# Substitutions in a minibinder against bacterial glutamyl-tRNA amidotransferase

Target sequence: MSLQEQISAALKDAMRARDEVKMSTLRLVLTAIKKREKEARSLLEDQEVISVITTQIKQRRESIEQYRQAGREDLAQTEESELQILQGYMPEQVSEEEISNTLDEIIAEVGAASMKDMGTVMKAAMAKLAGKAEGGAINAMVKEKLSS

Starting binder: SSEEKKRLLKLIMELMQRAFKKGKPKFMEELRKIYKFIRYSGVGPDDPEYKEKAKIVEEIKKALS

This is the structural model for those sequences.
Amino acid sequence: MSLQEQISAALKDAMRARDEVKMSTLRLVLTAIKKREKEARSLLEDQEVISVITTQIKQRRESIEQYRQAGREDLAQTEESELQILQGYMPEQVSEEEISNTLDEIIAEVGAASMKDMGTVMKAAMAKLAGKAEGGAINAMVKEKLSS
Amino acid sequence: SSEEKKRLLKLIMELMQRAFKKGKPKFMEELRKIYKFIRYSGVGPDDPEYKEKAKIVEEIKKALS
Repeated sequence: MSLQEQISAALKDAMRARDEVKMSTLRLVLTAIKKREKEARSLLEDQEVISVITTQIKQRRESIEQYRQAGREDLAQTEESELQILQGYMPEQVSEEEISNTLDEIIAEVGAASMKDMGTVMKAAMAKLAGKAEGGAINAMVKEKLSS
Repeated sequence: SSEEKKRLLKLIMELMQRAFKKGKPKFMEELRKIYKFIRYSGVGPDDPEYKEKAKIVEEIKKALS
């Protein structure tokens, strides 16, 4: 069963359970998927669906920060609940140690020595780690490794 | 478009604050739902549903004036 089919089935289950937060969350994912499919004139593959979900996770983290800085913990808590639902559809996350080892391999493979190689390393890292680790965490770790 | 979407999101946030201060929970909830749609759905100003939501935001703005 494709990830999109899994999400569609989960939306139907949330409707039967009257789970308002989950329904709202999954509807927005499916809307974003349908938008992408219309533009591409084709169905999305699972990796493209993961990309949609990754984008929405990032946007929710940004909204959470904005709400908390505005003193709106009530709205931040709602977004946090939606974020947790989205995370349940992401592939198994790799450990910090596994990220570090992967980055060491990439740095050695491309011959990176300094921050001017940052773009090359990041491109390769995102290709290998997309959906399995957060881009911000990858970015910070690459900076650490190239700065030493 | 990216600038149009940012301006609309900023307006919605301002109106949510006004609706809260004026004790208008129905407007607050409707604005919150529109904010999430504009923010997360991936649709842009060319989409008919975006245009419909933007029109509703303007109607609420007038009602909160």

All structures and binding outcomes here are computed predictions, with nothing measured in an assay.

## Step 1: R39N/S41R

In binder helix 2, R39 packs against target Q59 and pairs with E62, while S41 touches target T31 and shares a backbone hydrogen bond with A32. Would R39N/S41R make the binder better?

Result: Probably not; it looks far worse, with no reliable bound structure predicted. Arginine may be too bulky for position 41, but this pair cannot separate the two effects. The starting design remains the parent sequence, the best so far.

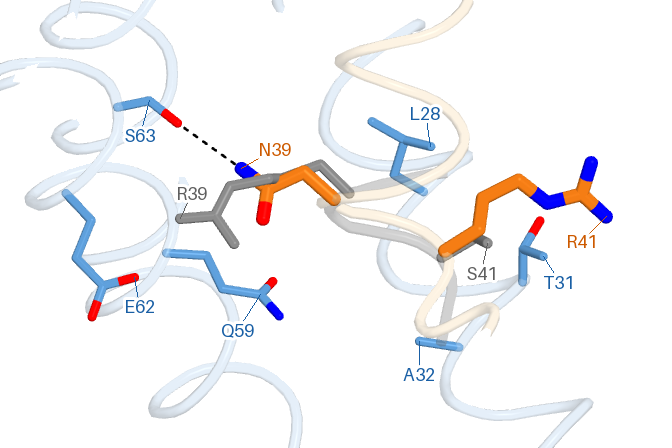
R39N/S41R near target T31, A32, Q59 and E62, with old side chains gray, new ones orange and target residues blue. Here and below, any dashes link polar atoms that lie close in one sampled model; a bond that most other predictions lack is treated as absent in the text.

## Step 2: Y40F

Binder Y40, in helix 2, packs against target L28, Q59, R60 and E79. It hydrogen-bonds to target S63 and E79, and through its backbone to Q56. What happens to binding in the Y40F variant?

Result: Predicted binding drops sharply, and the model cannot place the binder with confidence. Phenylalanine lacks only the hydroxyl, which suggests that this group's hydrogen bonds anchor the ring. Y40 stays.

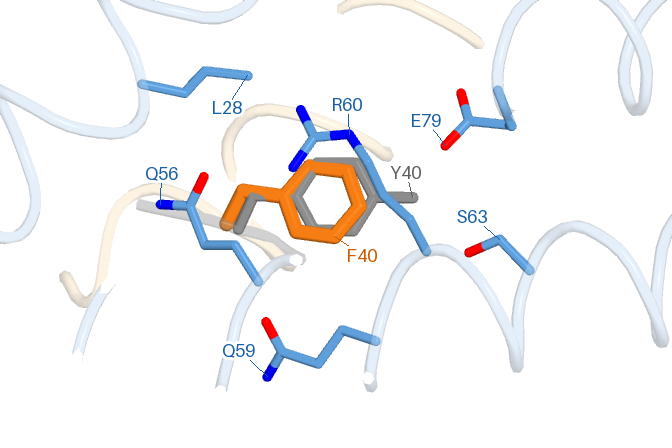
Y40F with target L28, R60, S63 and E79.

## Step 3: Y40E

The same tyrosine offers both a ring and a hydrogen-bond donor. What would you expect if Y40E were applied to the binder?

Result: Expect much weaker binding, with no dependable pose. Glutamate offers neither feature and would probably bring negative charge close to target E79. The substitution is dropped.

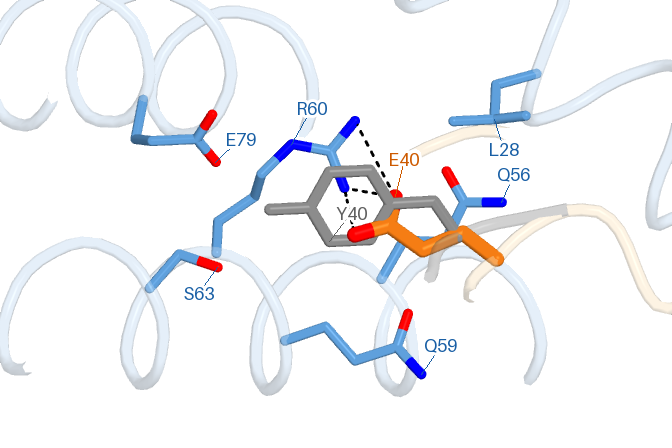
Y40E with target L28, R60, S63 and E79.

## Step 4: M16E/F20H

In binder helix 1, M16 only grazes target Y67 and L75, and F20 has no lasting contact. Would M16E/F20H improve the binder?

Result: Probably, yes; predicted binding improves. Binder E16 forms a salt bridge with R72 in a target loop, H20 makes no persistent contact, and binder R32 now packs against target L75. The charge pair is a plausible cause, though this step does not isolate it. Both substitutions enter the parent sequence.

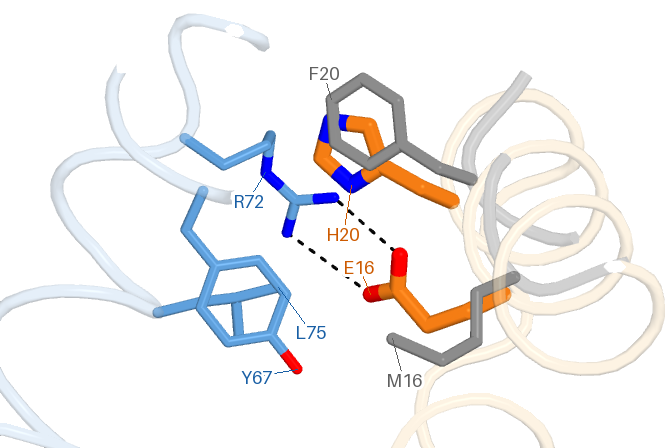
M16E/F20H with target Y67, R72 and L75.

## Step 5: S41Y/E49L

Binder S41 rests against target T31, while E49, in binder helix 3, has no regular partner on the target. What happens to binding with S41Y/E49L?

Result: It is predicted to fall steeply. Binder Y41 packs against target L28 and T31, binder M13 reaches target Q66, and L49 makes no stable contact. The added contacts do not explain the loss. Bulk at position 41 is again a suspect, but neither substitution is isolated, and both are dropped.

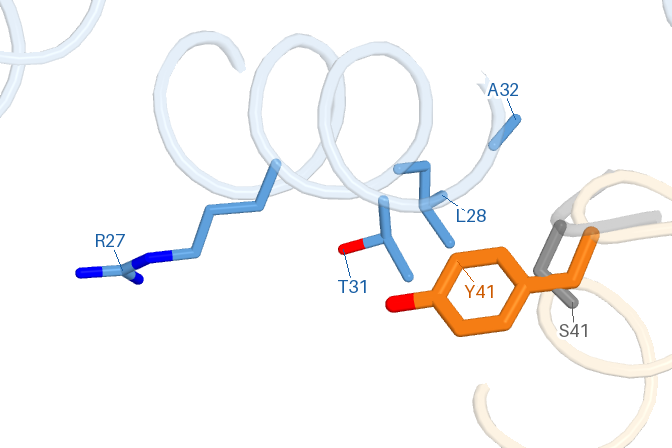
S41Y with target R27, L28, T31 and A32.

## Step 6: K36Y

Binder K36, in helix 2, forms salt bridges with target E79 and E82 and packs against the latter. What would you expect from K36Y?

Result: Expect far weaker binding; no convincing complex emerges. This acidic patch on a target helix probably favors a flexible, positive side chain over a neutral ring. K36 stays.

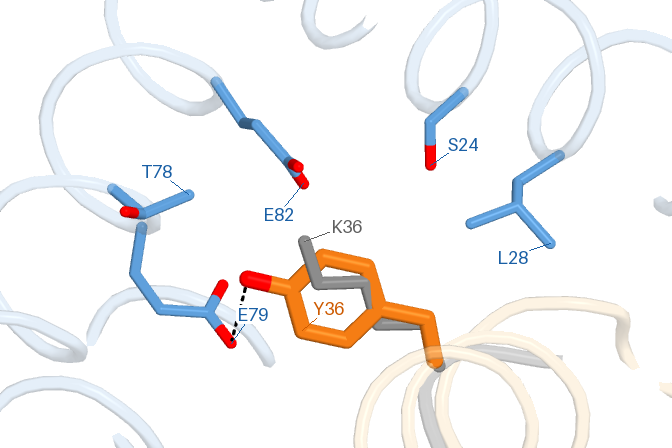
K36Y with target S24, T78, E79 and E82.

## Step 7: Y40E

The parent sequence now carries M16E/F20H, and binder Y40 keeps its contacts, including hydrogen bonds to target S63 and E79. Would Y40E help in this setting?

Result: Probably not; it looks far worse, again without a trustworthy pose. The helix 1 changes apparently cannot make up for losing the tyrosine, so it stays.

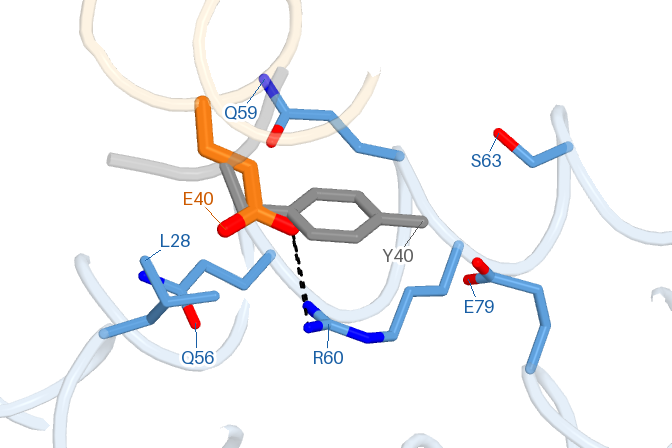
Y40E with target Q56, Q59, S63 and E79.

## Step 8: E49D

Binder E49 still has no consistent contact with the target. What happens to binding when E49D shortens this side chain?

Result: Predicted binding stays about the same. D49 also finds no lasting partner, and keeping the charge at a position outside the main interface probably disturbs little. The parent sequence is unchanged.

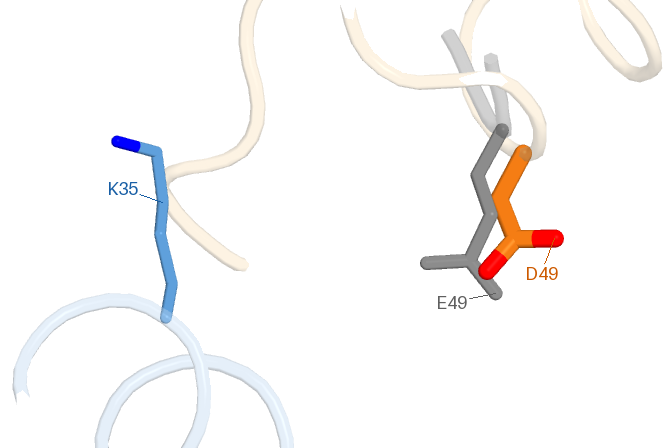
E49D with target K35.

## Step 9: R39N

Binder R39 pairs with target E62 and hydrogen-bonds to S63 and Q59, the latter through backbone atoms. What would you expect from R39N alone?

Result: Expect roughly unchanged binding. N39 keeps a backbone hydrogen bond to target Q59 and a hydrogen bond to S63, so the lost salt bridge seems dispensable. This points toward S41R as the problem in step 1, although the parent sequence differed then. R39N is not carried forward.

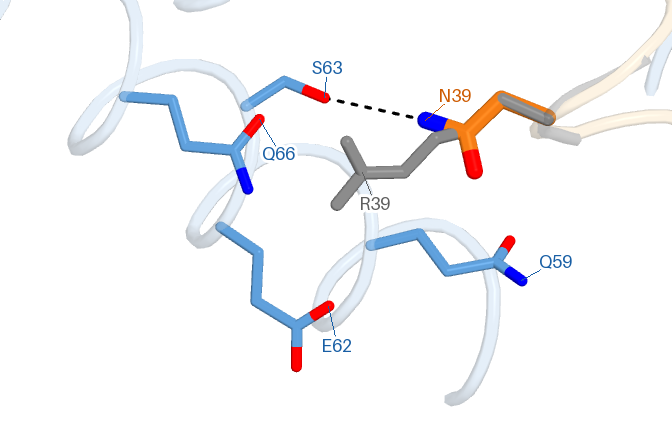
R39N with target Q59, E62 and S63.

## Step 10: E16W

Binder E16 forms a salt bridge with target R72. Would E16W make the binder better?

Result: Probably not; predicted binding is worse. W16 packs against target R72 and L75, but the salt bridge is gone and binder Y40 loses its packing against target E79. A large ring seems a poor trade for the complementary charge. E16 stays.

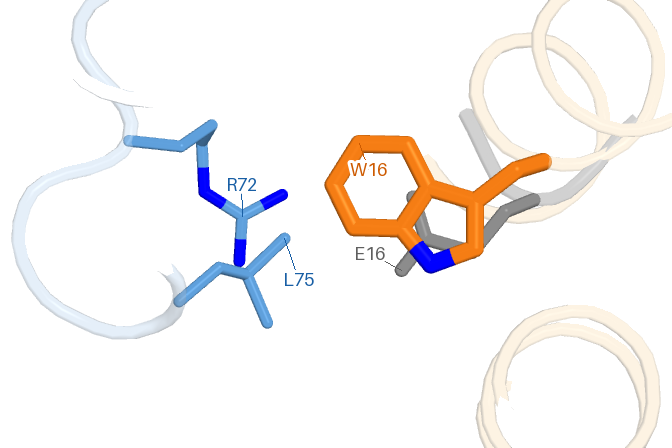
E16W with target R72 and L75.

## Step 11: G44K

Binder G44 lies in the loop after helix 2 and makes no sustained contact. What happens to binding in the G44K variant?

Result: It is predicted to go up. K44 forms a salt bridge with target E39, probably because lysine's long, positive side chain can span a gap that glycine leaves open. G44K joins the parent sequence.

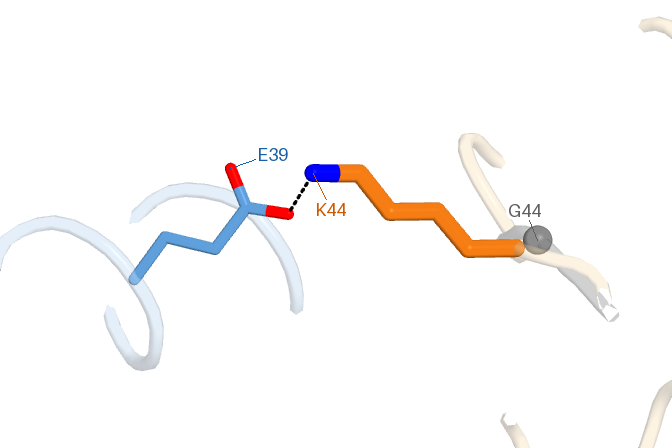
G44K with target E39.

## Step 12: E16P/K44A

Binder E16 pairs with target R72, and binder K44 with target E39. What would you expect from E16P/K44A?

Result: Expect weaker binding. Neither new residue holds a contact. Binder Y35 gains packing against target S63, while binder R39 loses its hydrogen bond there. Two lost salt bridges could explain the decline, and proline may also distort helix 1, but their shares are unknown. Both substitutions are dropped.

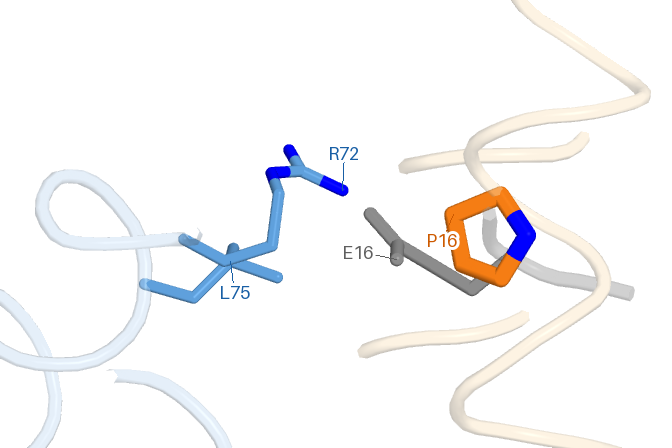
E16P with target R72 and L75.

## Step 13: E16M

Binder E16 is still paired with target R72. Would E16M, which restores the starting residue, improve the binder?

Result: Probably not; predicted binding is worse. Binder M16 packs against target Y67, binder M28 against target L75, and binder Y35 hydrogen-bonds to target Q66. However, the R72 salt bridge disappears, as do the links from binder K36 to target E79 and binder R39 to target S63. With H20 held constant, this reversal supports a real contribution from glutamate in step 4. E16 stays.

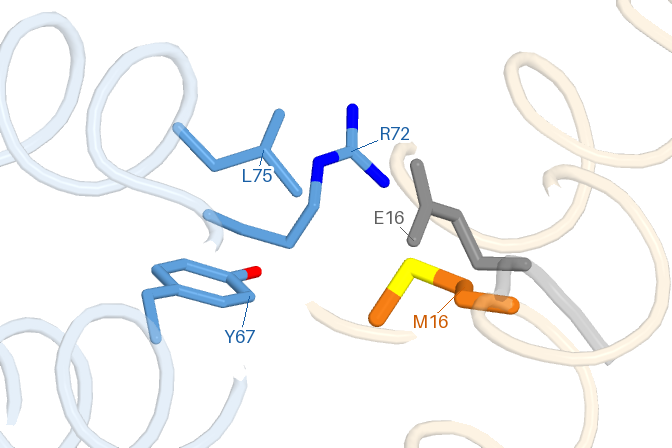
E16M with target Y67, R72 and L75.

## Step 14: Y40E

With K44 in the parent sequence, binder Y40 packs against target L28, Q56, Q59, R60 and E79 and retains its hydrogen bonds. What happens to binding with Y40E now?

Result: Predicted binding falls sharply, and the binder's placement is again uncertain. The extra salt bridge in the loop apparently cannot replace this anchor. Y40 stays.

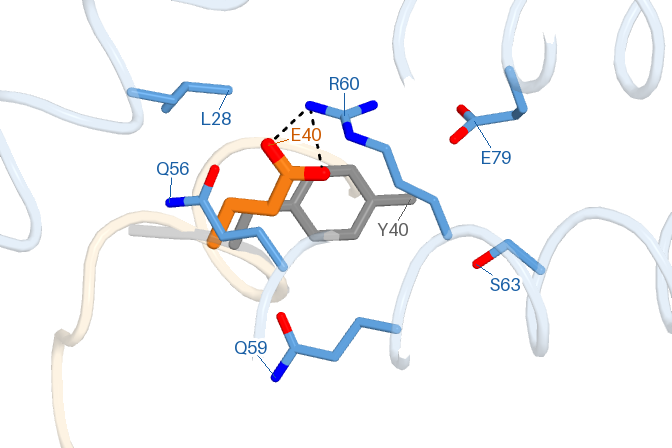
Y40E with target L28, Q56, R60 and E79.

## Step 15: R39M

Binder R39 pairs with target E62 and hydrogen-bonds to S63, while its backbone bonds to Q59. What would you expect from R39M?

Result: Expect stronger binding, probably. M39 gives up the side-chain bonds but keeps the backbone bond and packs against target Q59, and binder Y35 now packs against target S63. Since asparagine was neutral here, the gain plausibly comes from methionine's packing rather than from simply removing the charge. R39M enters the parent sequence.

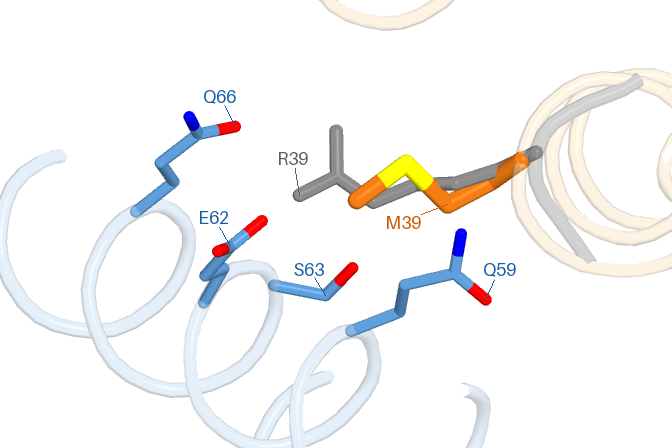
R39M with target Q59, E62 and S63.

## Step 16: Y40L

Binder Y40 still fills the site lined by target L28, Q56, Q59, R60 and E79, hydrogen-bonding to S63 and E79. Would Y40L make the binder better?

Result: Probably not; predicted binding is far worse. L40 keeps most of the packing and the backbone bond to target Q56, but loses target E79 and the hydrogen bond to S63. Binder K36 comes close to the like-charged target R60, and binder M39 replaces Y35 in packing against target S63. As with phenylalanine, nonpolar contact alone seems insufficient. Y40 stays.

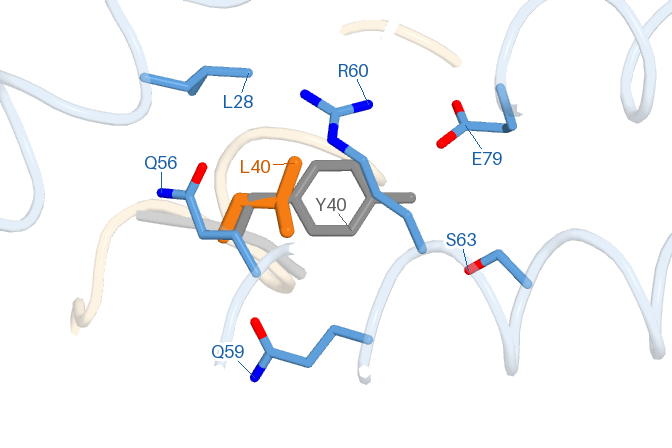
Y40L with target L28, R60, S63 and E79.

## Step 17: M28D/R32H

In binder helix 2, M28 just brushes target R72, and R32 packs against target L75. What happens to binding with M28D/R32H?

Result: It is predicted to rise. Binder D28 forms a salt bridge with target R72, despite lying near the acidic target D74. Binder H32 packs against target Y67, L75, T78 and E79 and hydrogen-bonds to E79.

Binder E16 trades its salt bridge for a backbone hydrogen bond to target R72, plus packing and a hydrogen bond with Y67. Binder K36 loses its bridge to target E79. The new charge pair and the well-surrounded ring may both help, though neither is tested alone. Both join the parent sequence.

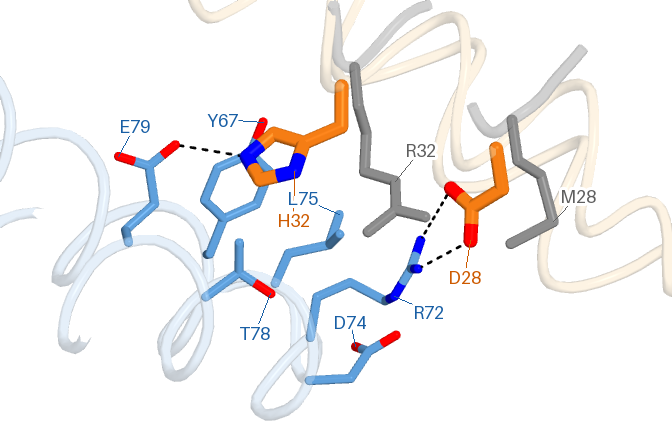
M28D/R32H with target Y67, R72, D74, L75, T78 and E79.

## Step 18: H20E/Y35M

Binder H20 now packs against target R72. Binder Y35, in helix 2, packs against target S63 and Y67 and hydrogen-bonds to S63. What would you expect from H20E/Y35M?

Result: Expect much weaker binding. Binder E20 pairs with target R72, binder H32 hydrogen-bonds to target Y67, and binder K36 regains target E79. Yet M35 keeps only the packing against target Y67, and binder E16 loses its contacts with target Y67 and R72. Losing the tyrosine, crowding acids around one arginine, or both could be responsible. Neither substitution is kept.

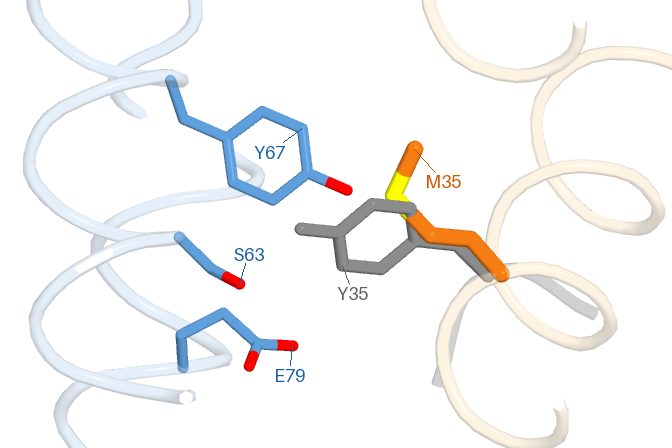
Y35M with target S63, Y67 and E79.

## Step 19: Q17H/D47E

Binder Q17, in helix 1, hydrogen-bonds to the backbone of target A70 and packs against R72. Binder D47, in the loop, pairs with target K35. Would Q17H/D47E improve the binder?

Result: Probably not; predicted binding looks about unchanged. H17 only skims target R72, while E47 preserves the salt bridge. The glutamine's contacts may matter little, unless the two effects offset each other. The parent sequence stays as it is.

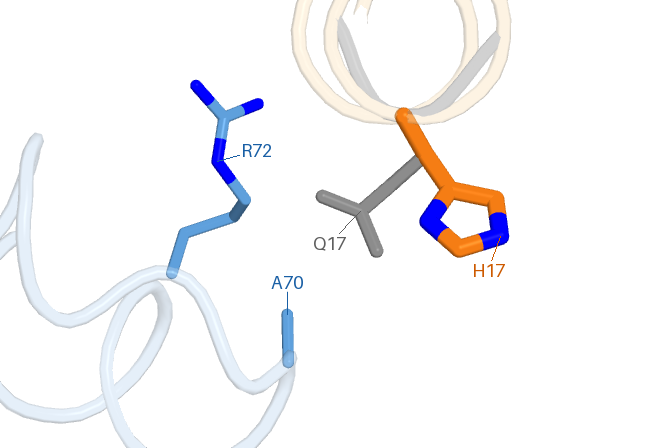
Q17H with target A70 and R72.

## The resulting design

The best design comes from step 17 and carries M16E/F20H/M28D/R32H/M39 in place of R39/G44K. It is predicted to bind far better than the starting binder, with a confidently modelled interface.

Final binder: SSEEKKRLLKLIMELEQRAHKKGKPKFDEELHKIYKFIMYSGVKPDDPEYKEKAKIVEEIKKALS

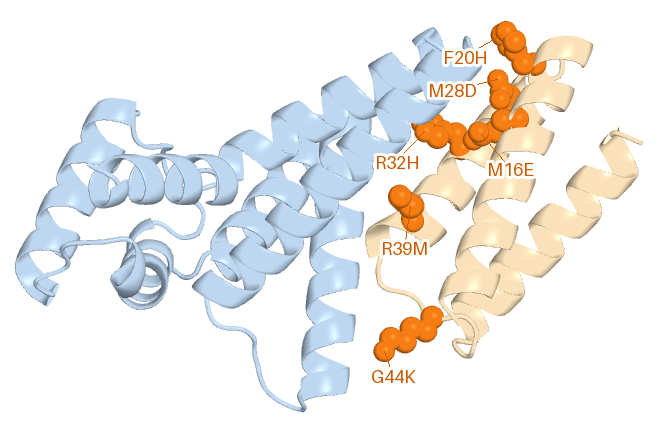
The whole final complex, with the target pale blue, the binder pale orange and side chains that differ from the start as orange spheres.

## What this target wants from a binder

The predictions favor an interface centered on binder helix 2. Position 40 needs tyrosine, packed between target L28 and R60 and hydrogen-bonded to S63 and E79. Position 36 favors lysine facing target E82, and position 39 favors methionine against target Q59. H32 and Y35 add rings that both pack and hydrogen-bond, though the evidence for each comes from paired substitutions.

Around this core, the predictions favor complementary charges: binder E16 and D28 near target R72, and binder K44 opposite target E39. Binder D47 and E49 both pair with target K35 in the final model, and position 47 appears to accept either acid.

They disfavor replacing binder Y40, putting a ring at position 36 or a nonpolar residue at 16, and probably adding bulk at 41. New contacts alone are no guarantee of better predicted binding, especially when they come at the cost of established hydrogen bonds or salt bridges.